The target was a DNA-binding MarR family transcriptional regulator from Actinomycetes.

Target sequence: MTSLDGPFATTEQELADAASATDAASATDAGSAADARSAAAEAQALAERNLCGLVSALSRQIEQHVRERAVTLNLTAPQATALRELSAPLTMRDLADRMGCEPSNATFVIDRLEEQGLVERRPHPSDRRAKQLVLTSEGSALRERLLEILTEGSPMAGFSPQEQTLLQDLLQRALH

Starting antibody Fv, numbered sequentially along each chain: VH: QVQLQESGPGLVKPSETLSLTCTVSGFLISDYSYHWVRQAPGKGLEWLGVIDYGGYSNYNTPFTSRLTISVDTSKNQFSLKLSSVTAADTAVYYCARGDGSILSHWGQGTLVTVSS VL: EIVLTQSPDFQSVTPKEKVTITCRASQSIIDALHWYQQKPDQSPKLLIKHASTLQSGIPSRFSGSGSGTDFTLTINSLEAEDAATYYCQQYDGLPLTFGQGTKLEIK

All structures and effects on binding were computed predictions, not measurements.

Trial 1 combined heavy-chain D99N and I102D with light-chain I30S. Heavy-chain D99 had formed a salt bridge with target R143, near the like-charged E144, while heavy-chain I102 grazed target S140 and light-chain I30 grazed target E120 and R122. The combination was likely a setback, and the starting design remained the parent. The variant could not be placed reliably on the target, so its contacts offered no explanation.

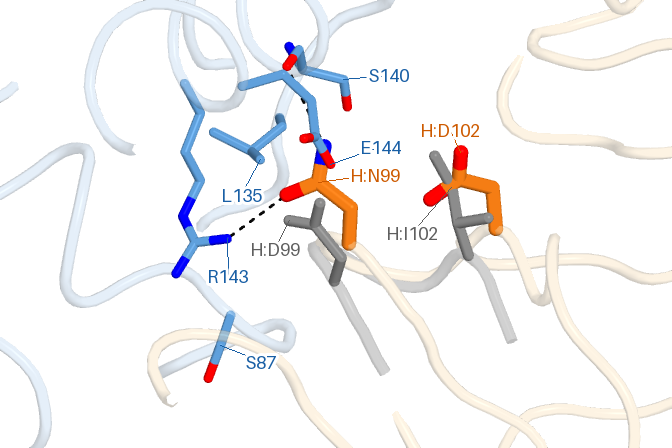
Heavy-chain D99N and I102D, with old side chains in gray, new ones in orange, and target residues including S140, R143 and E144 in blue. In every panel, a dashed line is a polar contact in that particular model; the discussion ignores those that don't recur across predictions.

Trial 2 paired heavy-chain D31F with light-chain I30S. Heavy-chain D31 had rested against target L147, its backbone hydrogen-bonded to target R143. The pair improved predicted binding and was carried forward. F31 kept both contacts and also lay against target R84, though heavy-chain Y53 lost its hydrogen bond to target Q172. Light-chain S30 remained peripheral. The ring may have helped by covering the leucine and the arginine's aliphatic stem, but D31F was never tested alone.

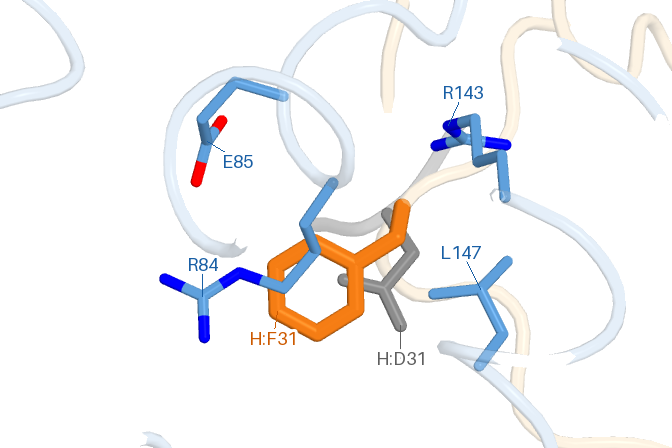
Heavy-chain D31F with target R84, E85, R143 and L147.

Trial 3 made heavy-chain F31K and light-chain Y91R, replacing the ring against target R84 and L147 and a tyrosine that brushed target P89 and V134. The variant's predicted affinity, set against the parent's, came out behind, and both mutations were dropped. No dependable binding pose emerged, leaving the cause unresolved.

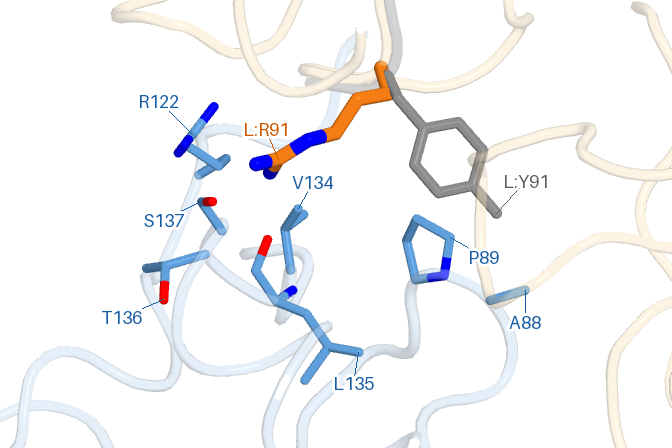
Light-chain Y91R overlaid on the parent's pose, with target P89, V134, L135 and T136.

Trial 4 introduced heavy-chain G100A and S101L in CDR-H3. G100 had shared a backbone hydrogen bond with target S87, and S101 had no consistent partner. Modelled affinity increased, and the variant became the parent. A100 packed against target S87, while L101 found no stable contact. Heavy-chain D52 gained a hydrogen bond to target S87 as heavy-chain S33 lost its own, heavy-chain Y56 reached target A88, and light-chain L94 lost its bond to target Q132. The gain may have reflected a better fit around the target's S87 loop.

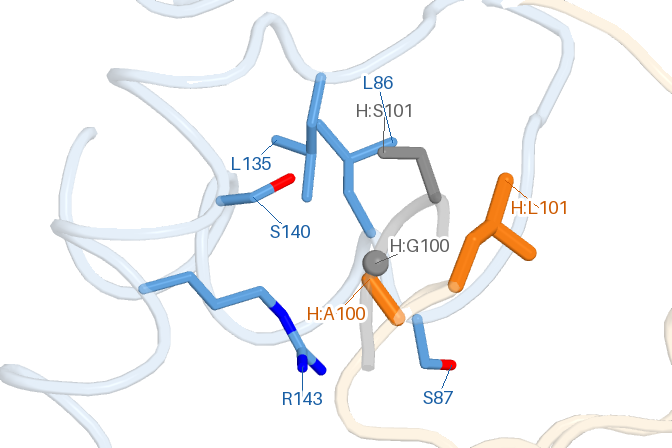
Heavy-chain G100A and S101L with target L86, S87 and R143.

Trial 5 tested heavy-chain S33A and A100G. S33 had only skimmed target S87, while A100 packed against it. After these mutations, the binder was expected to hold the target more loosely than the parent did, and neither was kept. A33 and G100 both touched target S87 only lightly, suggesting that the methyl group at position 100 had filled useful space.

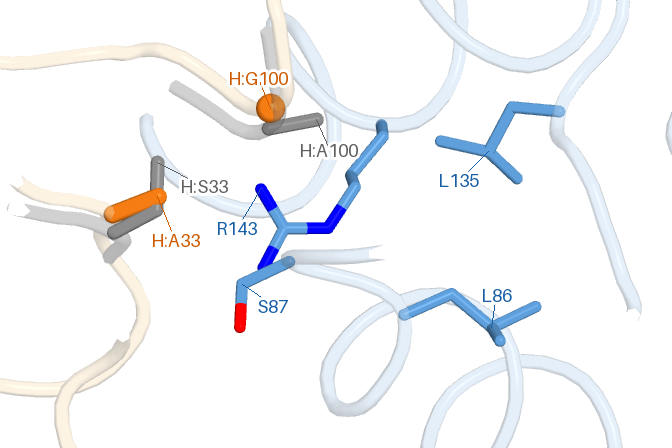
Heavy-chain S33A and A100G with target L86, S87 and R143.

Trial 6 combined heavy-chain F31K and Y56I. In the parent, F31 lay against target R84 and E85, and Y56, in CDR-H2, covered target A88, P89 and L90. The predicted effect on binding was a reduction, so the parent stood. K31 formed a salt bridge with target E85 but sat near the positive R84, and I56 shifted to target L90, D94 and R98. Repulsion and lost aromatic packing may have outweighed the new bridge.

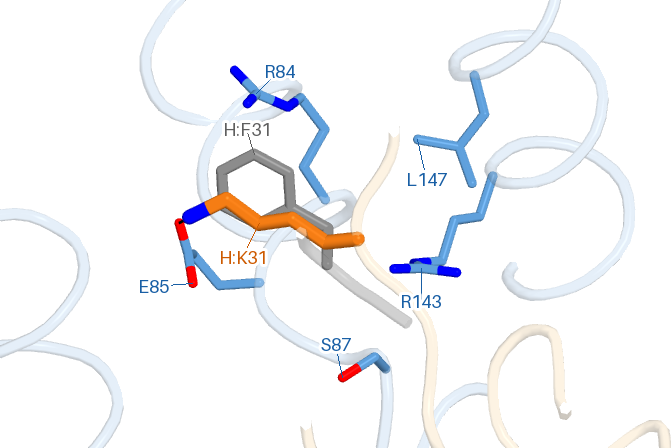
Heavy-chain F31K with target R84, E85 and R143.

Trial 7 made heavy-chain D52G, Y56F and D99E. D52 had bonded to target S87 and paired with target R98, Y56 had covered target A88 to L90, and D99 had paired with target R143. The set was likely a large setback and was discarded. Its pose was too uncertain to interpret, although removing the carboxylate opposite target R98 was one plausible cost.

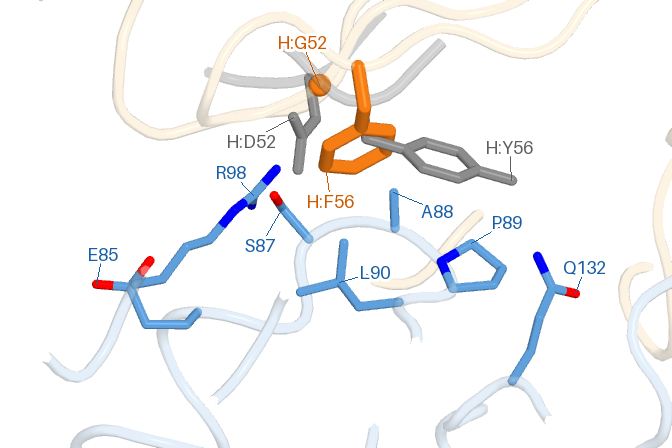
Heavy-chain D52G and Y56F overlaid on the parent's pose, with target S87, P89, L90 and R98.

Trial 8 introduced heavy-chain F31S, N58E and I102L. F31 had leaned on target R84 and E85, N58 had no regular contact, and I102 grazed target S140 and E144. Together the mutations impaired predicted binding, and none was retained. S31 kept the backbone bond to target R143 and touched target L147, E58 hydrogen-bonded to target H124, and L102 stayed marginal. The new bond perhaps could not repay the loss of the ring.

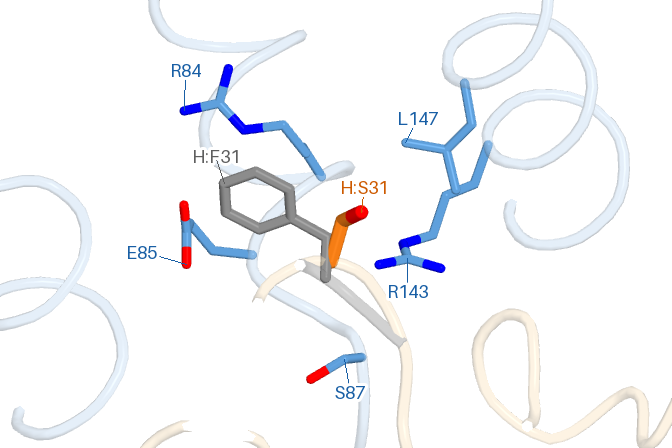
Heavy-chain F31S with target R84, E85, R143 and L147.

Trial 9 paired heavy-chain S30R with light-chain Y91R. The serine had no lasting contact, and the tyrosine just reached target S137. The variant's computed affinity came out ahead of the parent's, and both mutations were kept. Heavy-chain R30 formed a salt bridge with target E85, and light-chain R91 hydrogen-bonded to the backbone of target L135 and T136. Both arginines apparently reached unused polar partners, which suggested that trial 3 reflected F31K or the earlier background more than Y91R itself.

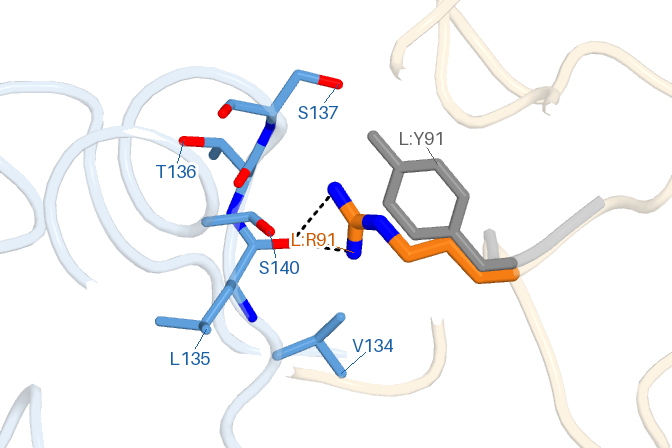
Light-chain Y91R with target L135, T136 and S137.

Trial 10 tested heavy-chain G54E and Y56W. G54 had lightly touched target R98, and Y56 had spanned target A88, P89 and L90. Predicted affinity decreased sharply, and the parent was unchanged. E54 lay against target R98 without forming a salt bridge, while W56 packed against target A88 alone. The bulkier indole probably fitted this loop poorly, though losing glycine's flexibility could also have mattered.

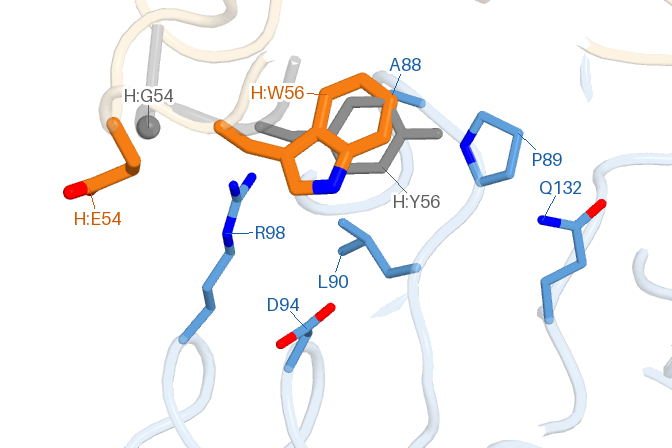
Heavy-chain G54E and Y56W with target A88, P89, L90 and R98.

Trial 11 combined heavy-chain N58Y and I102D with light-chain D31G. N58 had lacked a steady partner, I102 had brushed target S140, and light-chain D31 had hydrogen-bonded to target S137. Afterwards, the binder was predicted to hold on far more loosely than the parent, and the set was dropped. Heavy-chain Y58 met target P125, but heavy-chain D102 sat near the negative target E144. Light-chain G31 bonded to target S137 through its backbone, and light-chain R91 lost its bond to target T136. Charge repulsion and the missing light-chain aspartate were both possible causes.

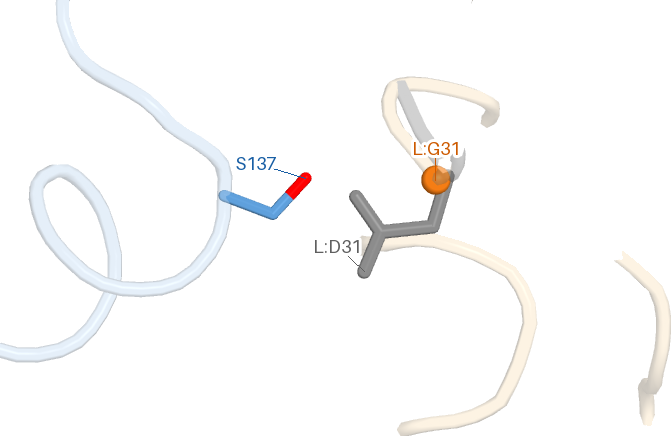
Light-chain D31G with target S137.

Trial 12 made heavy-chain Y53W, D99N and I102D. Y53 had hydrogen-bonded to target E85, D99 had paired with target R143 beside E144, and I102 had grazed target S140. The modelled effect on binding was an improvement, and all three were carried forward. N99 hydrogen-bonded to target S140 and R143, and D102 to target S140. W53 only skimmed target Q172, and light-chain R91 lost its bond to target T136. The neutral amide plausibly kept polar contact while easing repulsion from target E144. However, D99N and I102D had also appeared in trial 1, so any benefit seemed to depend on the surrounding sequence.

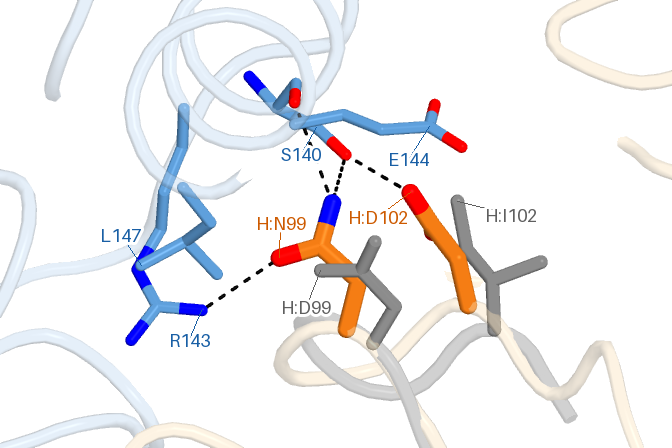
Heavy-chain D99N and I102D with target S140, R143 and E144.

Trial 13 introduced light-chain A51E and L94N. A51 had made no stable contact, while L94, in CDR-L3, rested on target P89. The pair was likely a setback and was not kept. E51 found no partner, N94 merely brushed target P125, and heavy-chain D102 lost its bond to target S140. A polar amide was probably a poor substitute for leucine against the proline ring.

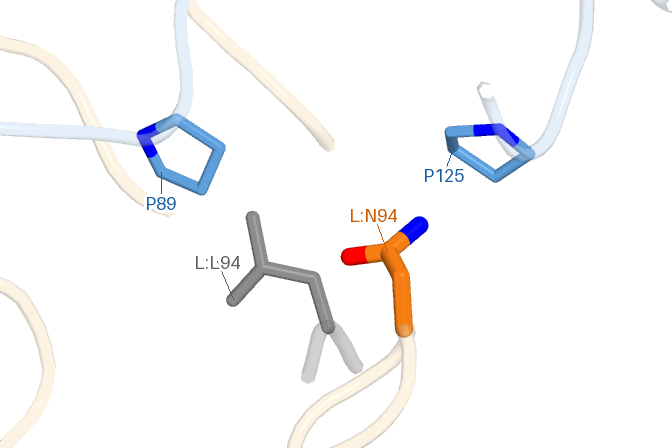
Light-chain L94N with target P89 and P125.

Trial 14 tested heavy-chain F31Y and D102Y. F31 had covered target R84 and L147, and D102 had bonded to target S140. The pair weakened predicted binding, and the parent stood. Y31 kept that packing and added a hydrogen bond to target R84, while Y102 bonded to target E144. Neither Y102 nor heavy-chain N99 now bonded to target S140, a loss that may have outweighed the additions.

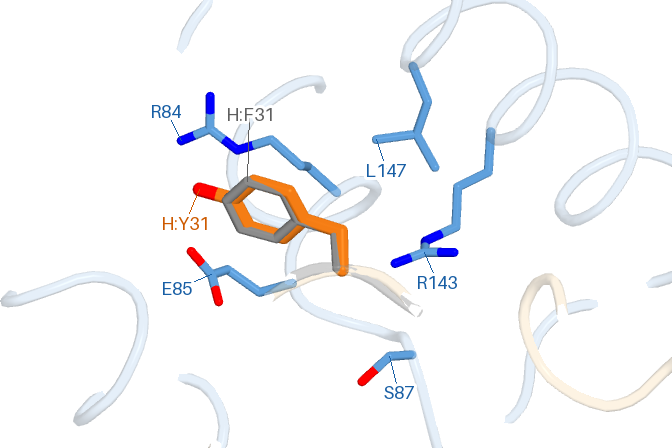
Heavy-chain F31Y with target R84, E85, R143 and L147.

The best design came from trial 12 and was predicted to bind far better than the start, with a confidently modelled interface. It carried heavy-chain S30R, D31F, Y53W, D99N, G100A, S101L and I102D, plus light-chain I30S and Y91R.

Final design: VH: QVQLQESGPGLVKPSETLSLTCTVSGFLIRFYSYHWVRQAPGKGLEWLGVIDWGGYSNYNTPFTSRLTISVDTSKNQFSLKLSSVTAADTAVYYCARGNALDLSHWGQGTLVTVSS VL: EIVLTQSPDFQSVTPKEKVTITCRASQSISDALHWYQQKPDQSPKLLIKHASTLQSGIPSRFSGSGSGTDFTLTINSLEAEDAATYYCQQRDGLPLTFGQGTKLEIK

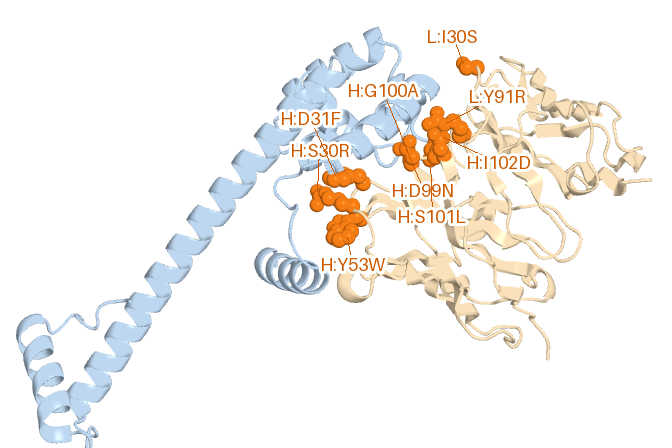
The final complex, with the target in pale blue, the binder in pale orange and side chains that differ from the start as orange spheres.

Although no mutation was tested alone, the predictions favored nonpolar cover over the target's S87 to L90 loop, supplied by heavy-chain Y56, A100 and L101 and light-chain L94, along with heavy-chain F31 against target R84 and L147. They favored hydrogen-bonding side chains at target S140 and R143, from heavy-chain N99 supported by D102, and at target L135 and S137, from light-chain R91 and D31. Complementary charges persisted between heavy-chain D52 and target R98, light-chain K49 and target E144, and light-chain D92 and target R122. The predictions disfavored combinations that replaced heavy-chain F31, D52 or Y56, removed the side chain of heavy-chain A100 or light-chain D31, made light-chain L94 polar, or put acids at both heavy-chain 99 and 102 beside target E144.